User: The target is a putative NAD(P)H nitroreductase from a Flavobacteriales bacterium.

Target sequence: MRLKQVESIQWIASRRSVFPKEFEEGTVSKIEIEQLLEAAKWAPTHKSTEPWRFTVIVDPTQKELLINRQVAALFLSKGESEMVKAKADKFRFIGGKSSAVIAIVMKRDIQERLPVNEELWAVACAVQNIHLHSASMNIGGYWSTGAMTNDDSIREFLNLSEDDIHMGWFYLGRYSKTKTLAKPRMIQEDYVNWM

Starting nanobody, numbered sequentially along the chain: QVQLVESGGGLVQPGGSLRLSCAASGFTFSILGMGWYRQAPGKQRELVARFFPVDLTLYADSVKGRFTISGDNAKNTVYLQMNSLKPEDTAVYYCNAYSWPSRGSVKLVDYWGQGTQVTVSS

The predicted pose of the binder on its target:
């Protein structure tokens, strides 16, 4: 299949973060999630290290365990003030509204053939591919790097190796496309310098 | 209805030990965590220790190494072993539990016991 230039730009421009408050009833199926994750593997990856790893959480009991661990970790780190409890409520809301939660992980190349940043860049490209494909499938996605990303208890829950990096959570849900005002983007003169 | 039943308070000499327990009943959804706050006369209520069923614990700096919290998730019960007690540990100790009251609830709710007096005589 060949994409016309105009259709390709329109597709890319249609991708946005769909926040969990916009998520509606319905599930994102295992087959749909597999199709999204298939897009990830086509990201560019220097020396073919392919550092992206995903843990997919769809079972309601497992989501509840995740939420409870996130909140426990938050309280261990920040105490139990009313402000911190409000953050705990937010974790509960986001997880509860989401059909699926995907942990995004960079698996560090054992031989360290590349600087860490290049492997992080490759994972970010993989997540962008997932996000672009979700727009084409009318699935809402939201990449969150909240306060509990680097917490030791969360790393244990994900069974991460010492040099692996947890790059946050990708939340999935159904949503209705509505026309919303897009935030303006910079004009090219602001981010392109011709030499 | 939700109840937290505390036991184990009392009078003890400095250097002594007490063990507090708190049993929770009436919860229709799982308990996120259970623990103990204390309030001495004229002071604000402060966290002493928290047990989370995901097998994590939290202690106030003033009690680390002297107090140990443990839990029995099957019984919704937590225990606070208090060793090497000091006069400044004298306070009313309150059991506290956190829960989202139902699977659909997004607002965390605190539940409190009636308190048990711990007195460490000088």
């Amino acid at each position: 299949m060949r994409l016309k230039q105009v259709e390709s730009i329109q597709w890319i421009a249609s991708r946005r973060s769909v926040f969990p408050k916009e998520f509606e009833e319905g599930t994102v199926s295992k087959i749909e999630i597999e199709q999204l994750l298939e897009a990830a593997k086509w990201a560019p990856t220097h020396k073919s290290t392919e550092p992206w790893r995903f843990t997919v959480i769809v079972d309601p009991t497992q989501k509840e365990l995740l939420i409870n661990r996130q909140v426990a970790a938050l309280f261990l780190s920040k105490g139990e003030s009313e402000m911190v409890k409000a953050k705990a409520d937010k974790f509960r809301f986001i997880g509860g509204k989401s059909s699926a939660v995907i942990a995004i992980v960079m698996k560090r190349d054992i031989q360290e053939r590349l600087p860490v940043n290049e492997e992080l860049w490759a994972v970010a490209c993989a997540v962008q591919n997932i996000h672009l494909h979700s727009a084409s499938m009318n699935i809402g996605g939201y990449w969150s790097t909240g306060a509990m990303t680097n917490d030791d208890s969360i790393r244990e829950f994900l069974n991460l190796s010492e040099d692996d990096i947890h790059m946050g959570w990708f939340y999935l849900g159904r949503y209705s496309k509505t026309k919303t005002l897009a935030k303006p983007r910079m004009i090219q003169e602001d981010y392109v310098n011709w030499m | 209805q939700v109840q937290l039943v505390e036991s184990g308070g009392g009078l003890v000499q400095p250097g002594g030990s007490l063990r507090l327990s708190c049993a929770a009943s009436g919860f229709t959804f799982s308990i996120l965590g259970m623990g103990w706050y204390r309030q001495a006369p004229g002071k604000q209520r402060e966290l002493v220790a928290r047990f989370f069923p995901v097998d994590l614990t939290l202690y106030a700096d003033s009690v680390k190494g002297r107090f140990t919290i443990s839990g029995d998730n099957a019984k919704n019960t937590v225990y606070l072993q208090m060793n090497s007690l000091k006069p400044e540990d004298t306070a009313v100790y309150y059991c506290n539990a956190y829960s989202w009251p139902s699977r659909g609830s997004v607002k965390l709710v605190d539940y409190w016991g009636q308190g048990t007096q711990v007195t460490v005589s000088s």

Reply: All structures and changes in binding here are predicted, not measured.

User: The binder's Leu56, in CDR2, rests on target Leu76 and Ser153. Which direction does binding move with p.Leu56Ile?

Reply: Upward, in the prediction, so this becomes the working design. Ile56 packs against target Ala72 and Leu76, and binder Trp100 gains a hydrogen bond to target Asn68. Branching nearer the backbone probably suits this nonpolar helix face.

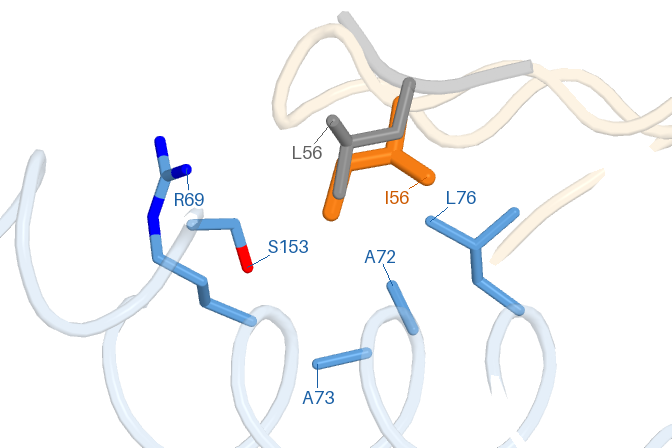
The p.Leu56Ile mutation near target Ala72, Leu76 and Ser153, with the old side chain gray, the new one orange and target residues blue. The close-ups each come from a single predicted structure, whose polar contacts are dashed; the text follows the consensus of the predictions, so the two can differ.

User: Nearby, Leu58 touches target Leu76. Is p.Leu58Ile likely to make the binder stickier?

Reply: Yes, likely stickier, and the mutation is kept. Ile58 reaches target Phe75 as well as Leu76, which may extend the hydrophobic contact.

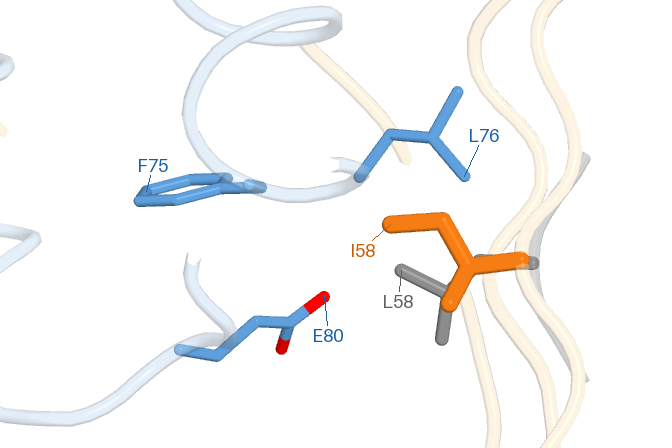
The p.Leu58Ile mutation beside target Phe75 and Leu76.

User: In the working design, Ile56 now touches target Ala72, Ala73, Leu76 and Ser153, while Arg103 in CDR3 makes a backbone hydrogen bond with target Arg92. Should I expect p.Ile56Leu with p.Arg103Lys to boost binding?

Reply: No, expect a decline, so neither is kept. Lys103 preserves the bond, but Leu56 touches only Ala72 and Leu76. Undoing the earlier gain could explain the drop, though the lysine's share is unknown.

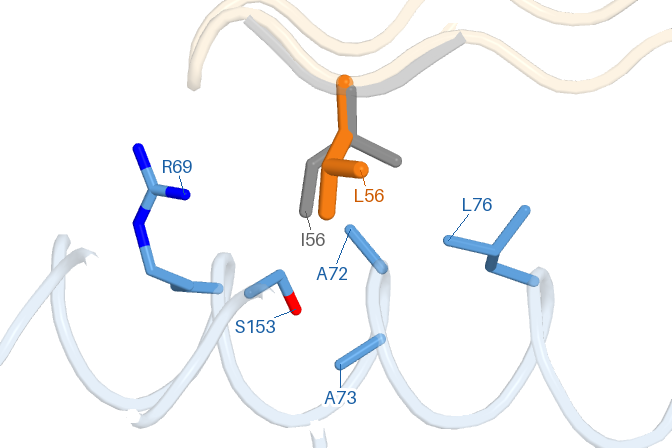
The p.Ile56Leu mutation near target Ala72, Ala73, Leu76 and Ser153.

User: Leu108 in CDR3 packs against target Phe75 and has a backbone hydrogen bond with target Asp89. True or false: p.Leu108Ala would raise affinity.

Reply: False; predicted affinity falls sharply. The bond survives, but the Phe75 contact goes, and binder Tyr98 loses hold of target Glu80. Alanine is probably too short to cover the aromatic ring.

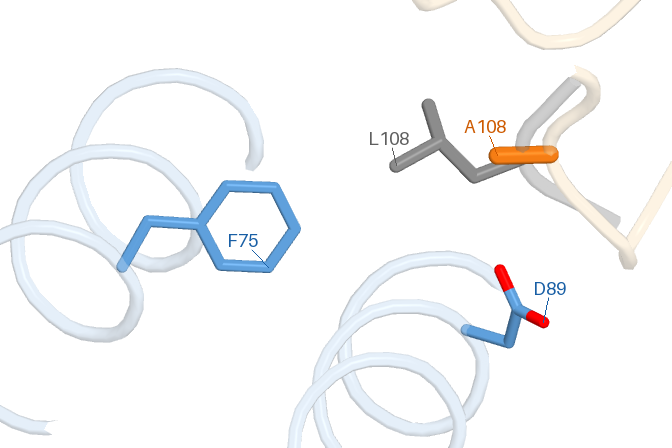
The p.Leu108Ala mutation with target Phe75 and Asp89.

User: Arg50 in CDR2 forms a salt bridge with target Glu80. Which way does binding move with p.Arg50Asp?

Reply: Steeply downward, by prediction. The binder cannot be placed reliably, so its new contacts are unknown. Putting a negative charge opposite Glu80 presumably turns attraction into repulsion.

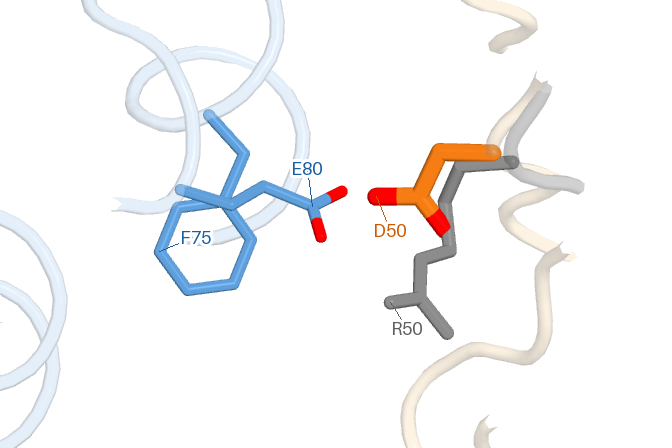
The p.Arg50Asp variant laid onto the earlier pose, near target Phe75 and Glu80.

User: Lys107 forms a salt bridge with target Asp89, and Leu108 still contacts target Phe75 and Asp89. Are p.Lys107Arg and p.Leu108Tyr together likely to make the binder stickier?

Reply: No, likely much less sticky. Arg107 touches Asp89 without the salt bridge, and Tyr108 leaves Phe75 for target Ala88 and Arg92. Binder Tyr98 again loses target Glu80. Tyrosine may not fit the leucine's space, but either mutation could be responsible.

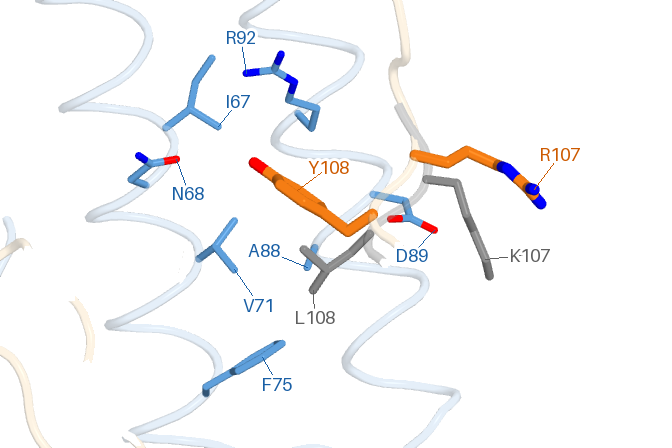
The p.Lys107Arg and p.Leu108Tyr mutations among target Phe75, Ala88, Asp89 and Arg92.

User: Val106 lies against target Asp89 and Phe93. Should I expect a boost from p.Val106Arg?

Reply: No, expect about the same binding, so valine stays. Arg106 keeps the Phe93 contact but forms no salt bridge with Asp89, which hydrogen-bonds to binder Trp100 instead. The position seems tolerant, and a nearby opposite charge does not guarantee pairing.

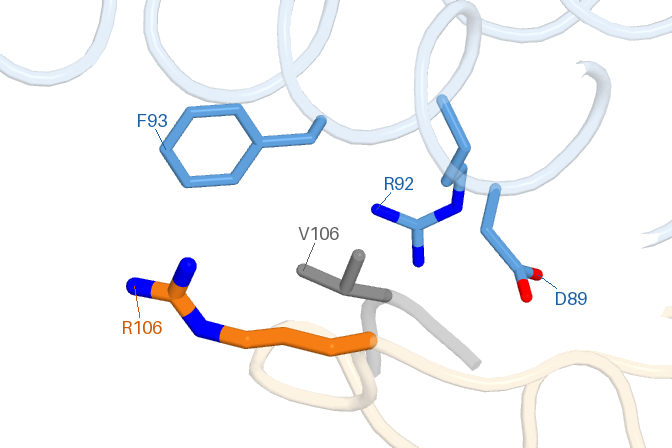
The p.Val106Arg mutation near target Asp89, Arg92 and Phe93.

User: Tyr98 in CDR3 touches target Phe75, Glu80 and Lys85, hydrogen-bonding to Glu80. True or false: p.Tyr98Ser would raise affinity.

Reply: False; modelled affinity goes down. Ser98 makes no lasting contact, and binder Leu47 also loses Glu80. Serine retains a hydroxyl, but apparently needs the ring's reach and packing surface.

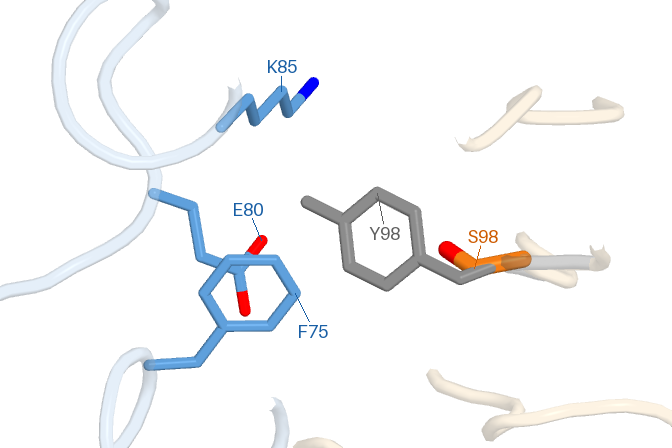
The p.Tyr98Ser mutation with target Phe75, Glu80 and Lys85.

User: Back to Ile56, against target Ala72, Ala73, Leu76 and Ser153. Where does p.Ile56Trp take binding?

Reply: Far downward, in the model. Trp56 reaches target Arg69 but gives up Leu76. Binder Val54 loses its backbone bond with Arg69, and binder Ile58 comes off target Phe75. The bulky ring probably pushes CDR2 out of position.

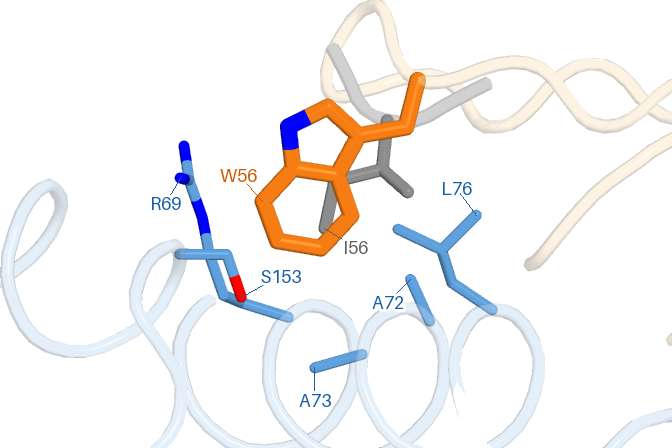
The p.Ile56Trp mutation near target Arg69, Ala72, Ala73, Leu76 and Ser153.

User: Val54 touches target Asn68 and Arg69, with that backbone bond to Arg69. Is p.Val54Ile likely to make the binder stickier?

Reply: No, likely unchanged, and it is not adopted. Ile54 keeps both interactions with Arg69 but no longer touches Asn68. The extra carbon seems to find nothing useful to fill.

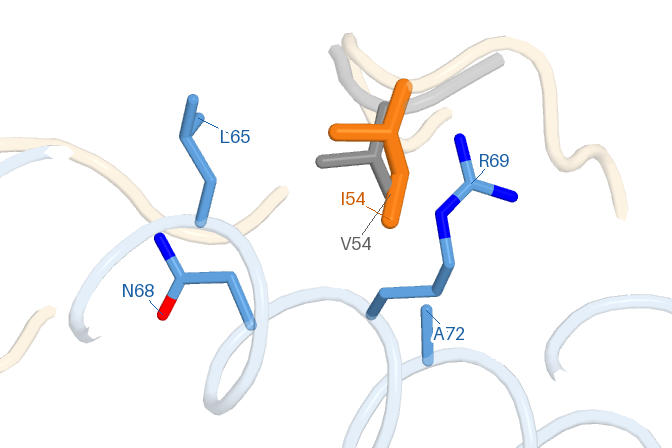
The p.Val54Ile mutation beside target Asn68 and Arg69.

User: Trp100 in CDR3 hydrogen-bonds to target Asn68 and lies against target Arg92. Should I expect p.Trp100Gln to boost binding?

Reply: No, expect a large decline, with no trustworthy pose to inspect. Glutamine can form hydrogen bonds, but it lacks the broad aromatic face that probably suits the arginine.

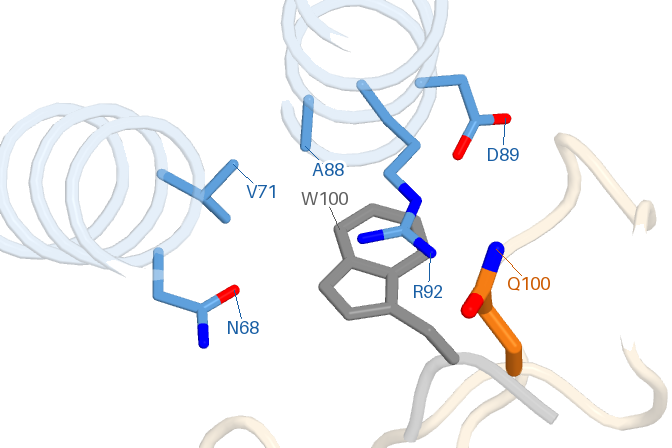
The p.Trp100Gln variant laid onto the earlier pose, near target Asn68, Val71 and Arg92.

User: Asp55 in CDR2 has no stable target contact, while Trp100 retains those two. True or false: p.Asp55Gly with p.Trp100Tyr would raise affinity.

Reply: True, predicted affinity goes up, and both enter the working design. Gly55 makes no stable contact either, and Tyr100 stays against target Arg92 without the Asn68 bond. These contacts don't explain the gain. Glycine might ease the loop's turn, or tyrosine might fit better, but neither can be credited alone.

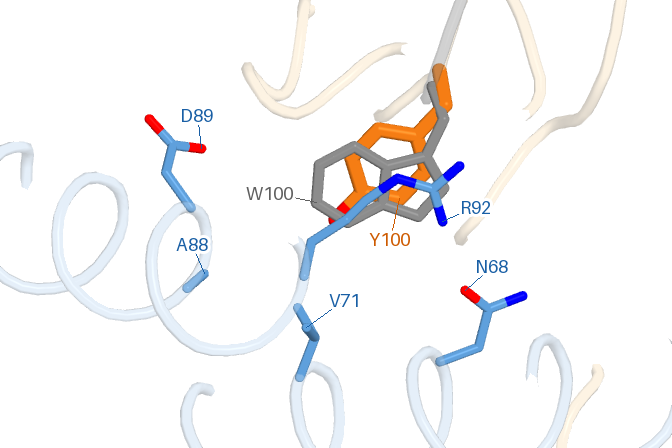
The p.Trp100Tyr mutation near target Asn68, Val71 and Arg92.

User: Leu32 in CDR1 touches target Asn68 and Val71, and Leu108 contacts target Phe75 and Asp89. Which direction does binding move with p.Leu32Trp and p.Leu108Ile?

Reply: Strongly downward, as computed. Trp32 touches target Val71 and Phe75, while Ile108 keeps the leucine's contacts and adds target Lys85. Binder Ser102 and Arg103 lose their backbone bonds with target Arg92. Crowding around Phe75 is plausible, though the two effects cannot be separated.

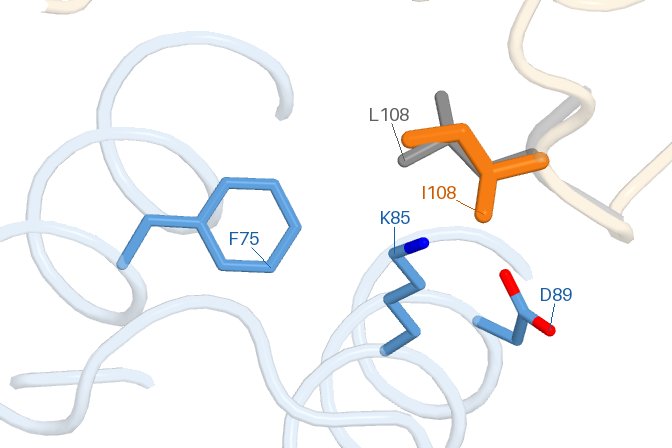
The p.Leu108Ile mutation with target Phe75, Lys85 and Asp89.

User: Ser105 in CDR3 also has a backbone bond with target Arg92. Is p.Ser105Pro likely to make the binder stickier?

Reply: No, likely about the same, so serine stays. Pro105 makes no lasting contact, and binder Ser102 and Arg103 also release Arg92. Binder Tyr100 gains hydrogen bonds to target Ala88 and Asp89, which may compensate.

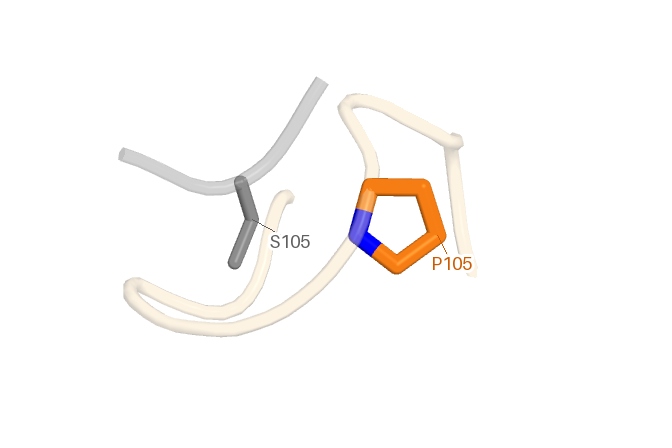
The p.Ser105Pro mutation, with the old binder laid onto the new pose and no target residue close enough to draw.

User: Val54 contacts target Asn68 and Arg69, and Arg103 has its backbone bond with target Arg92. Should I expect a boost from p.Val54Ile with p.Arg103Gln?

Reply: No, expect a steep decline. Ile54 holds on to Arg69, but Gln103 has no stable contact, and binder Ser102 loses Arg92 too. Since p.Val54Ile alone was neutral in an earlier design, glutamine is the likelier cause. The proline design lost the same bonds harmlessly, so they may not be the whole explanation.

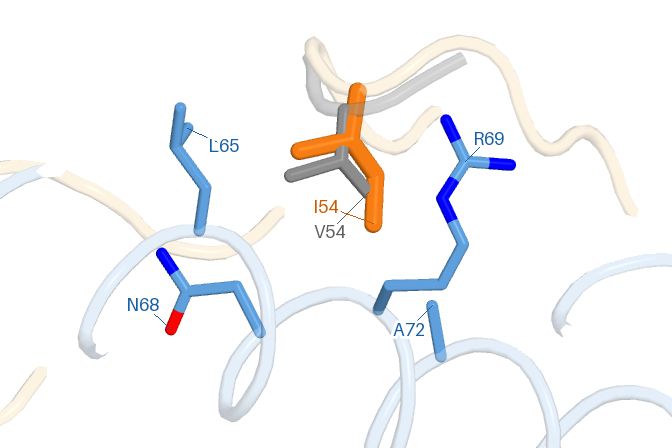
The p.Val54Ile mutation near target Leu65, Asn68, Arg69 and Ala72.

User: Tyr100 rests against target Arg92. True or false: p.Tyr100Glu would raise affinity.

Reply: False; predicted affinity drops a long way. Glu100 does form a salt bridge with Arg92, but binder Tyr98 loses target Glu80. Together with the glutamine result, this suggests that an aromatic ring matters more here than charge pairing.

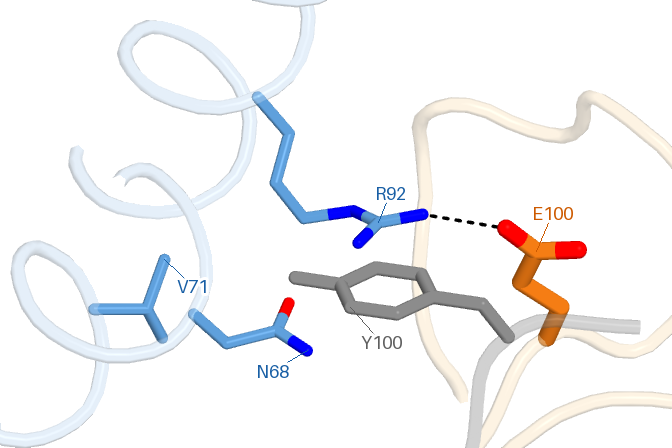
The p.Tyr100Glu mutation with target Asn68, Val71 and Arg92.

User: Which design is best overall?

Reply: The one carrying p.Asp55Gly, p.Leu56Ile, p.Leu58Ile and p.Trp100Tyr. It is predicted to bind far better than the start, with a confidently modelled interface.

Final sequence: QVQLVESGGGLVQPGGSLRLSCAASGFTFSILGMGWYRQAPGKQRELVARFFPVGITIYADSVKGRFTISGDNAKNTVYLQMNSLKPEDTAVYYCNAYSYPSRGSVKLVDYWGQGTQVTVSS

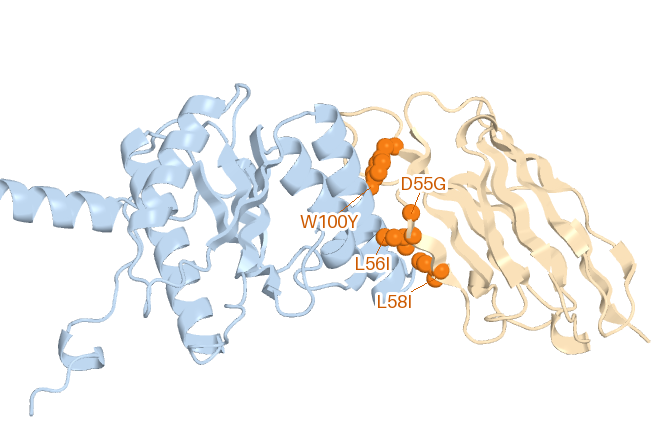
The final complex, with the target pale blue, the binder pale orange and side chains that differ from the start as orange spheres.

User: What does this target want from a binder?

Reply: The predictions favor compact hydrophobic side chains along the target helix bearing Ala72, Phe75 and Leu76: isoleucine at binder positions 56 and 58, and leucine at 108. Target Glu80, in a loop, is best met by the positive charge of binder Arg50 and the long reach of binder Tyr98. Target Arg92 favors an aromatic at binder position 100, with backbone bonds from the CDR3 stretch around Arg103.

Binder positions 54, 105 and 106 tolerate the single mutations tried, without predicted gain. The predictions argue against a negative charge at 50, tryptophan at 56, small side chains at 98 or 108, and glutamine or glutamate at 100, even where a new salt bridge forms.